A minibinder against bacterial carbonic anhydrase

An arginine on a helix of the target, a bacterial carbonic anhydrase, sits in the middle of this site, within reach of both helices of a 67-residue minibinder. Around it lie small hydrophobic side chains, further arginines and a proline-bearing loop.

Target sequence: MATTRSTHPVKVHAPSPDSAQSSDSTIPGAAPATLPGCSCCYKSTLKYELARIHAAAIYCSDGRLGEHFDDFLQNGLNLPRYDRVTLPGGPACLAGHPQAHLEEVGVADELKFLVEVHRLRRVVLIAHQSCAFYTTRLELKEPRLELVQRADLVRAAAYTHRVTGLEHIDAYFARLVDGHIEFEKVDA

Starting binder: MVKKLRKIVDYILYEIADALDYLYIKYYGKDKKALKAVDKAYKKLANIRFDANQKLNKLEEIEEKLQ

A model of the two together, with the target as the first chain:
């Protein structure tokens, strides 16, 4: 009968002072903090930058669009290290849909955290054409679908302003045009 | 009890938003003054939603303490 203790008490056996090292000062299997050439590790090719941009973007987690959102925000709006808040439907959760109440609470709380800790000055809301939140969860179809998404951006921007106190809330609608994603500013 | 009240408030506010969506669609791209009035109404609705959530959260705290 194998006994597995699931509780791990707070106290660890103190590393014994009697774990005296061999006196030979050889470095016997020293565990260096760095292990160059470790094949189990992936090293990013990008240099890490400490400076924050003080902006967040909220958009849908649709994996086909992630690179396009980054391109737009980084190159189109000049926000290279924006805070990313992504979930299915993106800013739809801030538009007051009862089906997304839990998401609304969570995203609103996290935006307040980011305003305080990352000193946000700007939030960018991005909706996208044919978003599954709307087509499947809300069961909407064109032509009403895009108009509801645009109205939702206006509602979400107003709610974001109320939650964060920020005046700089921008809204965009992304759509597929001739094999590329175009971003249209929505007056919110 | 408060959870039930929260659901009622959410659906009422959504029904108002849906009515505003009708006006938004009607005026979109055509009447900038009317659309601006609808935008103002959306902002008021967002304020009401925020304030209602704050009050409902306080009521939830009171309800939990009485349990």
């Amino acid at each position: 009968m194998a006994t597995t203790r699931s509780t791990h008490p707070v106290k660890v056996h103190a590393p014994s002072p009697d774990s005296a090292q061999s006196s030979d000062s050889t470095i016997p299997g020293a565990a260096p903090a760095t292990l160059p050439g470790c094949s189990c590790c992936y090293k990013s090719t990008l240099k890490y930058e400490l400076a924050r941009i003080h902006a967040a973007a909220i958009y849908c987690s649709d994996g086909r669009l992630g690179e396009h959102f980054d391109d737009f925000l980084q190159n189109g709006l000049n926000l290279p290290r924006y805070d990313r808040v992504t979930l299915p439907g993106g800013p739809a959760c801030l538009a007051g849909h009862p089906q997304a109440h839990l998401e609304e609470v969570g995203v609103a709380d996290e935006l307040k955290f980011l305003v305080e800790v990352h000193r946000l000055r700007r939030v960018v809301l991005i909706a996208h054409q044919s978003c599954a939140f709307y087509t499947t969860r809300l069961e909407l179809k064109e032509p009403r679908l895009e108009l509801v998404q645009r109205a939702d951006l206006v509602r979400a921007a107003a709610y974001t302003h109320r939650v964060t106190g920020l005046e700089h809330i921008d809204a965009y609608f992304a759509r597929l045009v001739d094999g590329h994603i175009e971003f249209e500013k929505v007056d919110a | 009890m408060v959870k039930k009240l929260r659901k009622i408030v959410d659906y009422i506010l959504y029904e108002i938003a849906d009515a505003l969506d009708y006006l938004y669609i009607k005026y979109y791209g055509k009447d900038k003054k009317a659309l601006k009035a609808v935008d103002k109404a959306y902002k008021k609705l967002a304020n009401i939603r925020f304030d209602a959530n704050q009050k409902l959260n306080k009521l939830e705290e009171i309800e939990e303490k009485l349990q």

All structures and effects here are computed, by comparing predicted interfaces, and none is measured.

The first mutant is Y42L+N47D, on the binder's second helix. Tyr42 rests against the target's Val154 and central Arg155, and Asn47 hydrogen-bonds to its Arg162. Following these mutations, the predicted complex is far more stable, and both are kept. Leu42 holds the tyrosine's contacts and adds target Ala151, while Asp47 forms a salt bridge with Arg162. Better fit, charge pairing or both could be responsible.

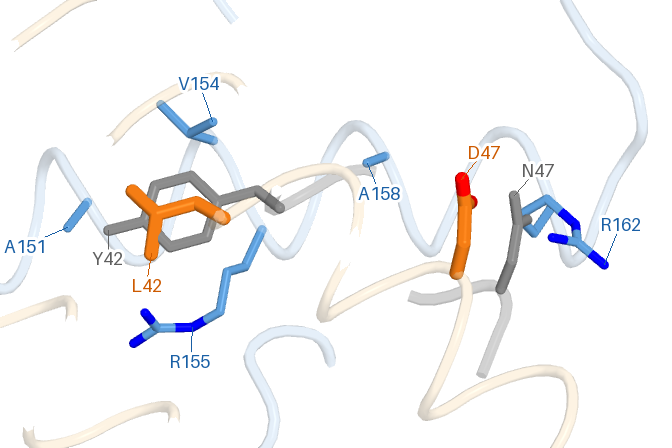
Y42L+N47D beside target Ala151, Val154, Arg155 and Arg162, with old side chains gray, new ones orange and target residues blue. The close-ups each come from a single predicted structure, whose polar contacts are dashed; the text goes by what most predictions agree on, which may be fewer bonds.

D47Y puts a tyrosine in place of that aspartate paired with target Arg162. The mutant's predicted affinity is far lower than that of the best design so far. It has no reliably modelled binding position, and the lost charge and added bulk are both plausible causes.

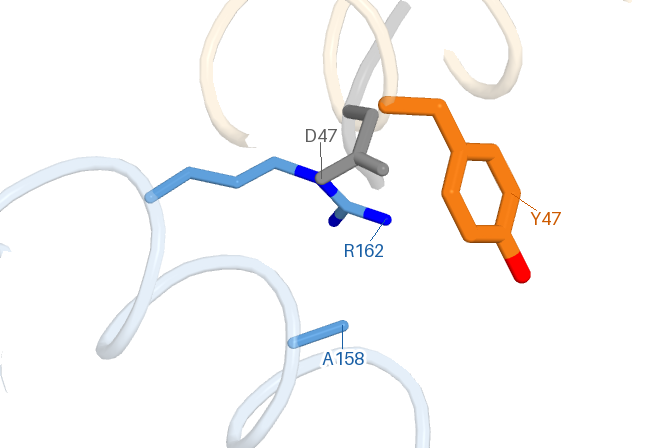
D47Y beside target Ala158 and Arg162.

D47Q+R49Q changes the same aspartate along with binder Arg49, which lies against target Gly96 and pairs with Glu104. After these mutations, the binder is expected to bind far more loosely, and its placement is uncertain. Glutamine can form neither salt bridge, though I cannot say which loss matters more.

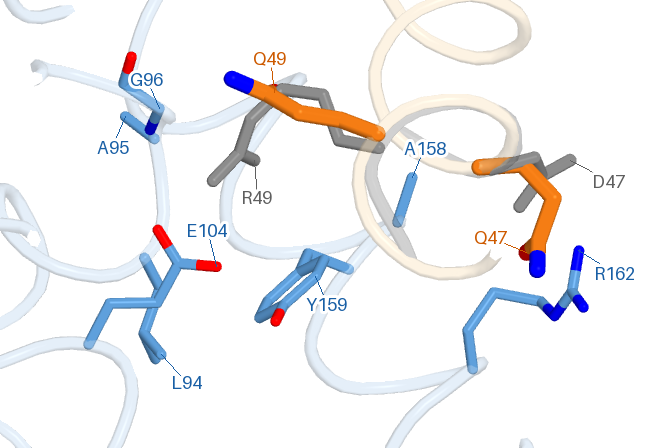
D47Q+R49Q laid onto the earlier design's pose, near target Gly96, Glu104 and Arg162.

F50W+N53H alters binder Phe50, nestled against target Tyr159, Arg162 and Val163, and binder Asn53, hydrogen-bonded to target Glu104. The modelled complex is much less stable, with no dependable arrangement to inspect. Both new side chains are larger, so either might crowd this end of the site.

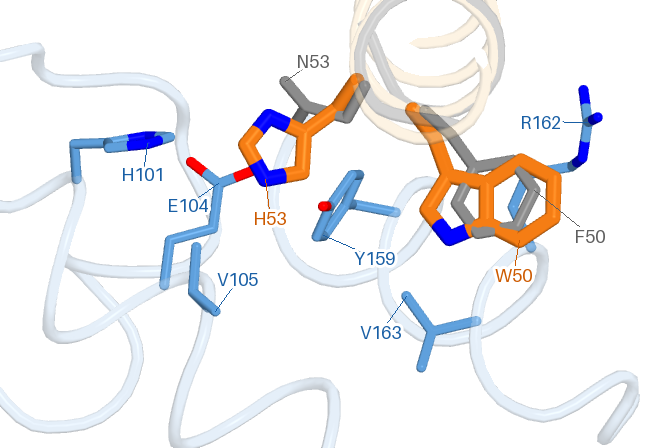
F50W+N53H laid onto the earlier pose, near target Glu104, Tyr159, Arg162 and Val163.

L42W+D47R replaces the leucine on target Ala151, Val154 and Arg155, and the aspartate on Arg162. Computed affinity falls far below that of the best design so far, and no clear binding mode emerges. Arginine facing arginine should repel, and the tryptophan may also be too large.

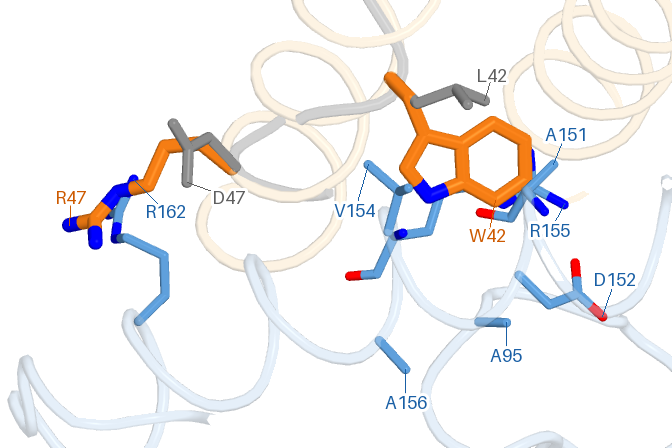
L42W+D47R laid onto the earlier pose, near target Ala151, Val154, Arg155 and Arg162.

F50A trades the ring that meets target Tyr159, Arg162 and Val163 for a methyl group. After this mutation, predicted binding is far looser and the binder cannot be placed with confidence. Alanine presumably leaves an important hydrophobic patch uncovered.

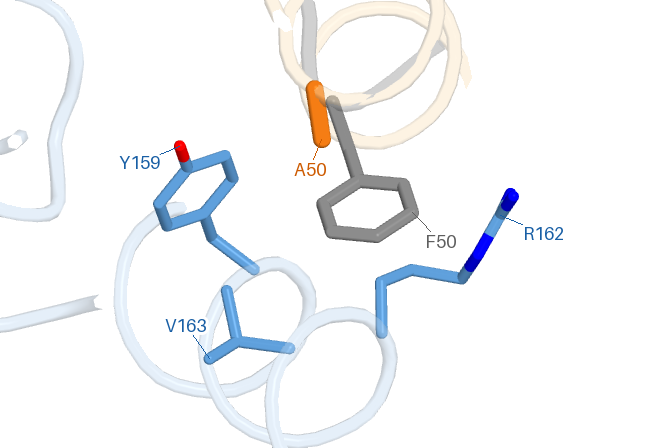
F50A laid onto the earlier pose, facing target Tyr159, Arg162 and Val163.

D21T is on the binder's first helix, where Asp21 forms a salt bridge with target Arg155 but also sits near target Asp152. Following D21T, the predicted complex is far more stable, and the mutation is carried forward. Thr21 rests on target Val148. Relief from like-charge repulsion and a nonpolar contact probably outweigh the lost salt bridge.

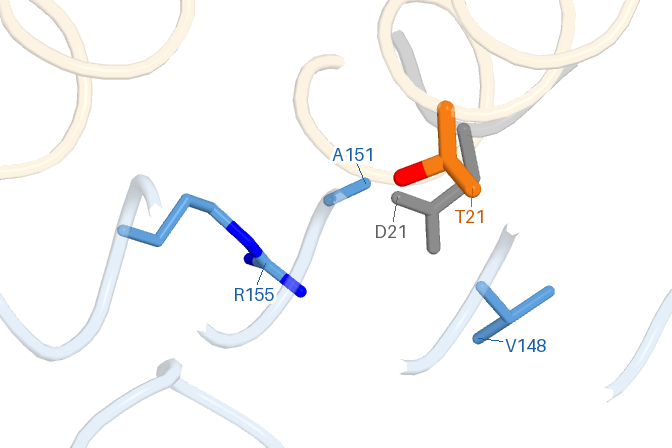
D21T beside target Val148, Ala151 and Arg155.

L42S+F50W changes the leucine against target Ala151, Val154 and Arg155, and the phenylalanine against Tyr159, Arg162 and Val163. Predicted affinity seems about the same as that of the best design so far, so neither mutation is kept. Ser42 gives up some packing but hydrogen-bonds to Arg155, and Trp50 retains the phenylalanine's partners. Tryptophan thus looks tolerable, which casts suspicion on N53H in the earlier pair, although the backgrounds differ.

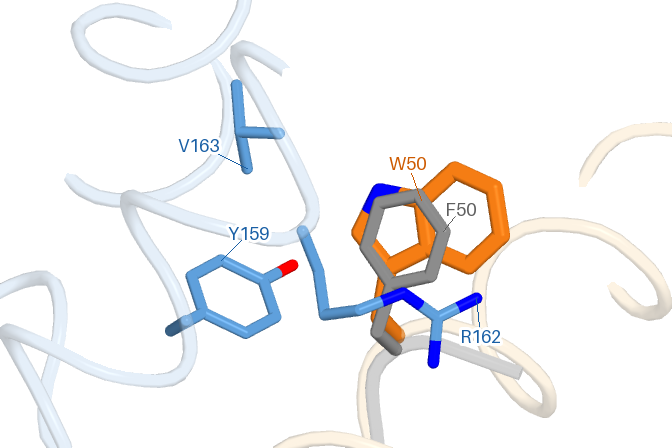
F50W beside target Tyr159, Arg162 and Val163.

In A46G+R49L, the original alanine lies against target Arg155, Ala158 and Tyr159, while the arginine touches target Gly96 and Tyr159 and bonds to Glu104 and the Leu94 backbone. After these mutations, the binder is expected to hold much more loosely. Gly46 hardly reaches the target, Leu49 keeps the packing without the polar bonds, and binder Asp47 loses its salt bridge. Either mutation could be costly, and glycine may also weaken the helix.

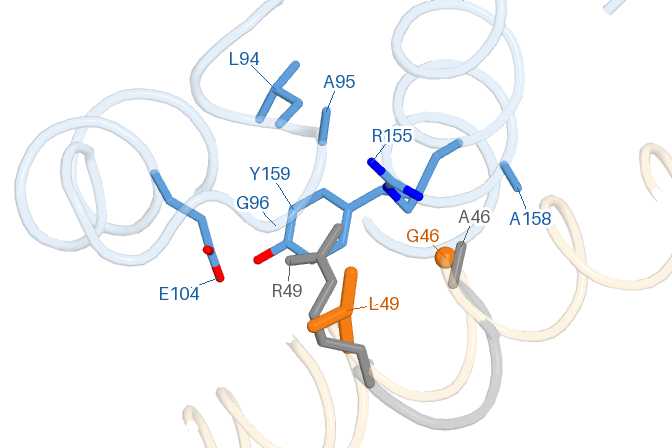
A46G+R49L near target Leu94, Glu104, Arg155, Ala158 and Tyr159.

Y28M+A46F changes that same alanine and the binder's loop residue Tyr28, which leans on target Leu147 and Arg150 and hydrogen-bonds to the latter. Following this pair, the modelled complex is far less stable and its geometry is unsettled. I suspect phenylalanine cannot fit the alanine's space, but losing the tyrosine may contribute.

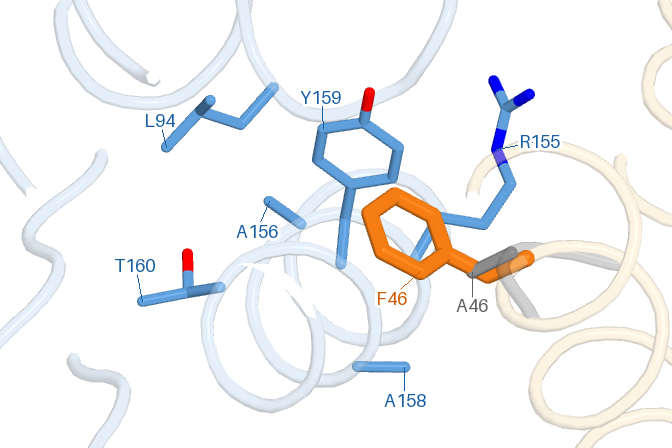
A46F laid onto the earlier pose, among target Arg155, Ala158 and Tyr159.

F50I puts isoleucine where the ring contacts target Tyr159, Arg162 and Val163. The mutant's predicted affinity is far lower, with no trustworthy placement. Hydrophobicity alone is apparently insufficient, and the patch seems to prefer a broad aromatic face.

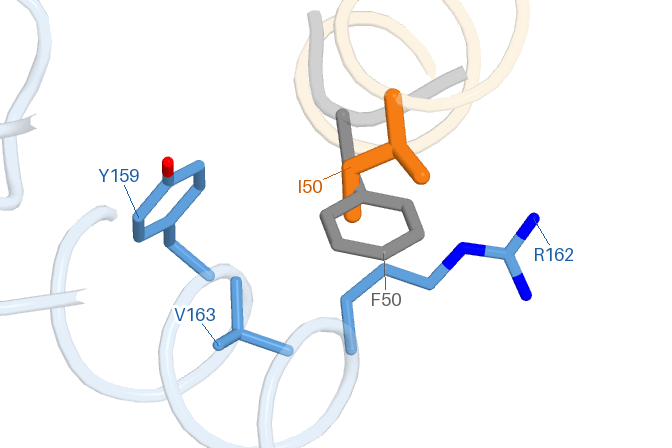
F50I beside target Tyr159, Arg162 and Val163.

K43E+D51N alters binder Lys43, lying across target Val154 and Ala158, and binder Asp51, another salt-bridge partner of target Arg162. After these mutations, computed binding is far looser and the docking is uncertain. The missing bridge could explain it, as could a new negative charge near the target's acidic C-terminus.

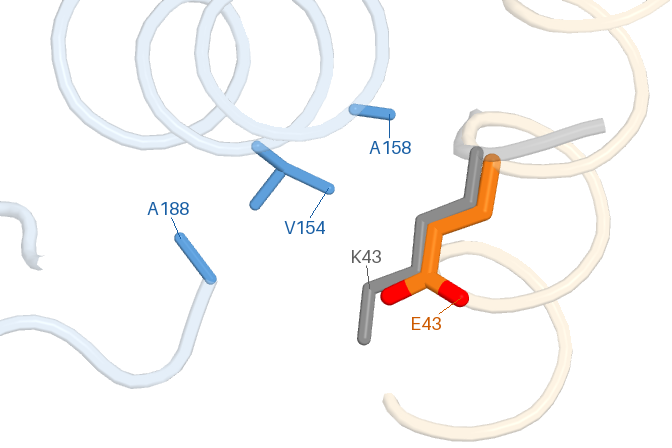
K43E laid onto the earlier pose, near target Val154, Ala158 and Ala188.

A17V enlarges a first-helix alanine that only grazes target Arg155. Following A17V, the predicted complex is much less stable. Val17 now presses on Arg155, which gains a hydrogen bond from binder Thr21 and loses contact with binder Ala46. The contacts alone hardly explain so large a drop, though valine may displace the arginine or suit the helix poorly.

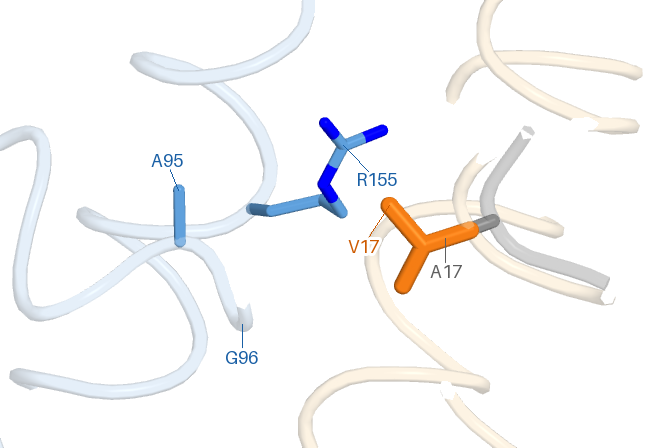
A17V beside target Ala95, Gly96 and Arg155.

D10I+D39N replaces binder Asp10, which has no lasting target contact, and Asp39, which touches target Val154. The mutant's predicted affinity is higher than that of the best design so far, and both mutations are kept. Ile10 reaches target Pro98 and His101, while Asn39 stays on Val154 and hydrogen-bonds to the backbone of target Asp187. The new packing, the hydrogen bond and the removal of an acid near Asp187 may each help.

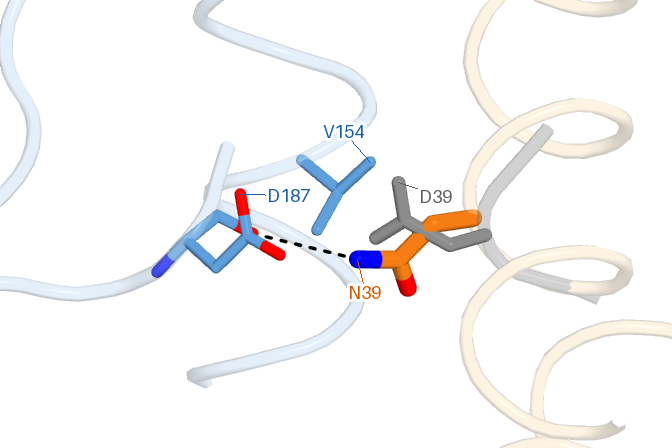
D39N beside target Val154 and Asp187.

Y14A+I48W changes binder Tyr14, which covers target His97 and Pro98, and binder Ile48, which makes no consistent contact. After these mutations, the binder is expected to bind about as before, and neither is kept. Ala14 still touches Pro98, Trp48 stays off the target, and binder Arg49 gains a hydrogen bond to the backbone of target Ala95. The tyrosine ring seems dispensable, at least in this pairing.

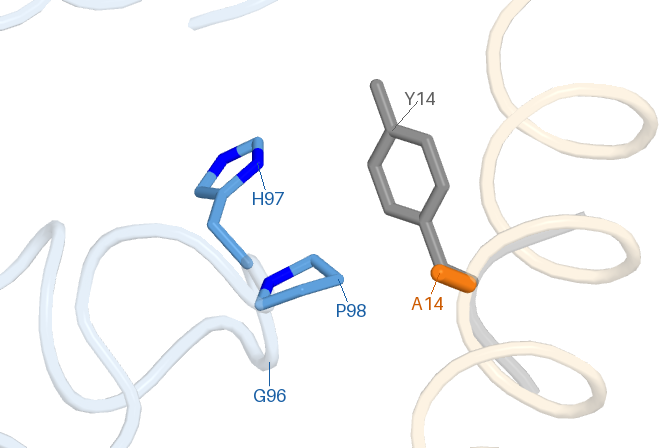
Y14A beside target Gly96, His97 and Pro98.

D18P replaces a first-helix aspartate that has no steady target partner in this design. Following D18P, the modelled complex is less stable. Pro18 makes no regular contact either, and neighbouring Ala17 comes away from target Arg155. Proline lacks a backbone amide hydrogen and probably distorts the helix.

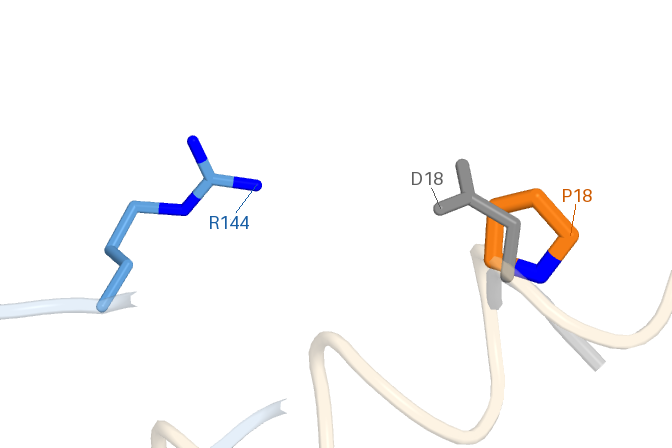
D18P near target Arg144.

The best design overall carries D10I+D21T+D39N+Y42L+N47D and is predicted to bind far better than the start, with a confidently modelled interface.

Final sequence: MVKKLRKIVIYILYEIADALTYLYIKYYGKDKKALKAVNKALKKLADIRFDANQKLNKLEEIEEKLQ

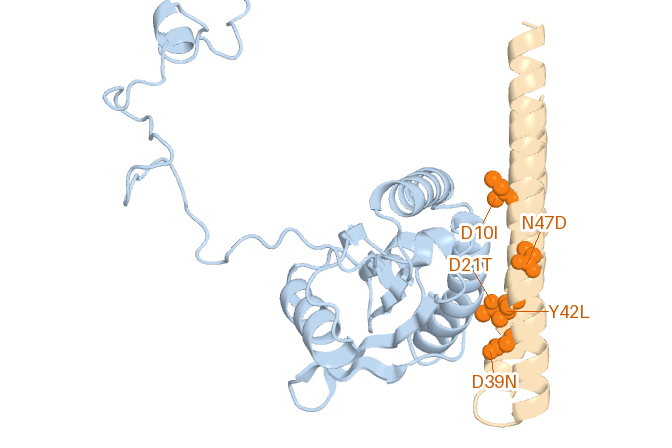
The whole final complex, with the target pale blue, the binder pale orange and side chains that differ from the start as orange spheres.

The predictions favor a binder whose second helix carries much of the interface. It offers an aromatic ring at position 50 to target Tyr159, Arg162 and Val163, acids at 47 and 51 to Arg162, and an arginine at 49 to Glu104 and the Leu94 backbone, with alanine at 46 and a modest side chain at 42. Of these, only 47 and 50 are tested by single mutations. On the first helix, the predictions favor neutral threonine at 21 and alanine at 17. Isoleucine at 10, against target Pro98 and His101, is favored together with asparagine at 39, by target Asp187. They argue against an acid near target Asp152, a small or aliphatic residue at 50, extra bulk at 17 and probably 46, giving up the salt bridges to target Arg162 and Glu104, and proline within the first helix.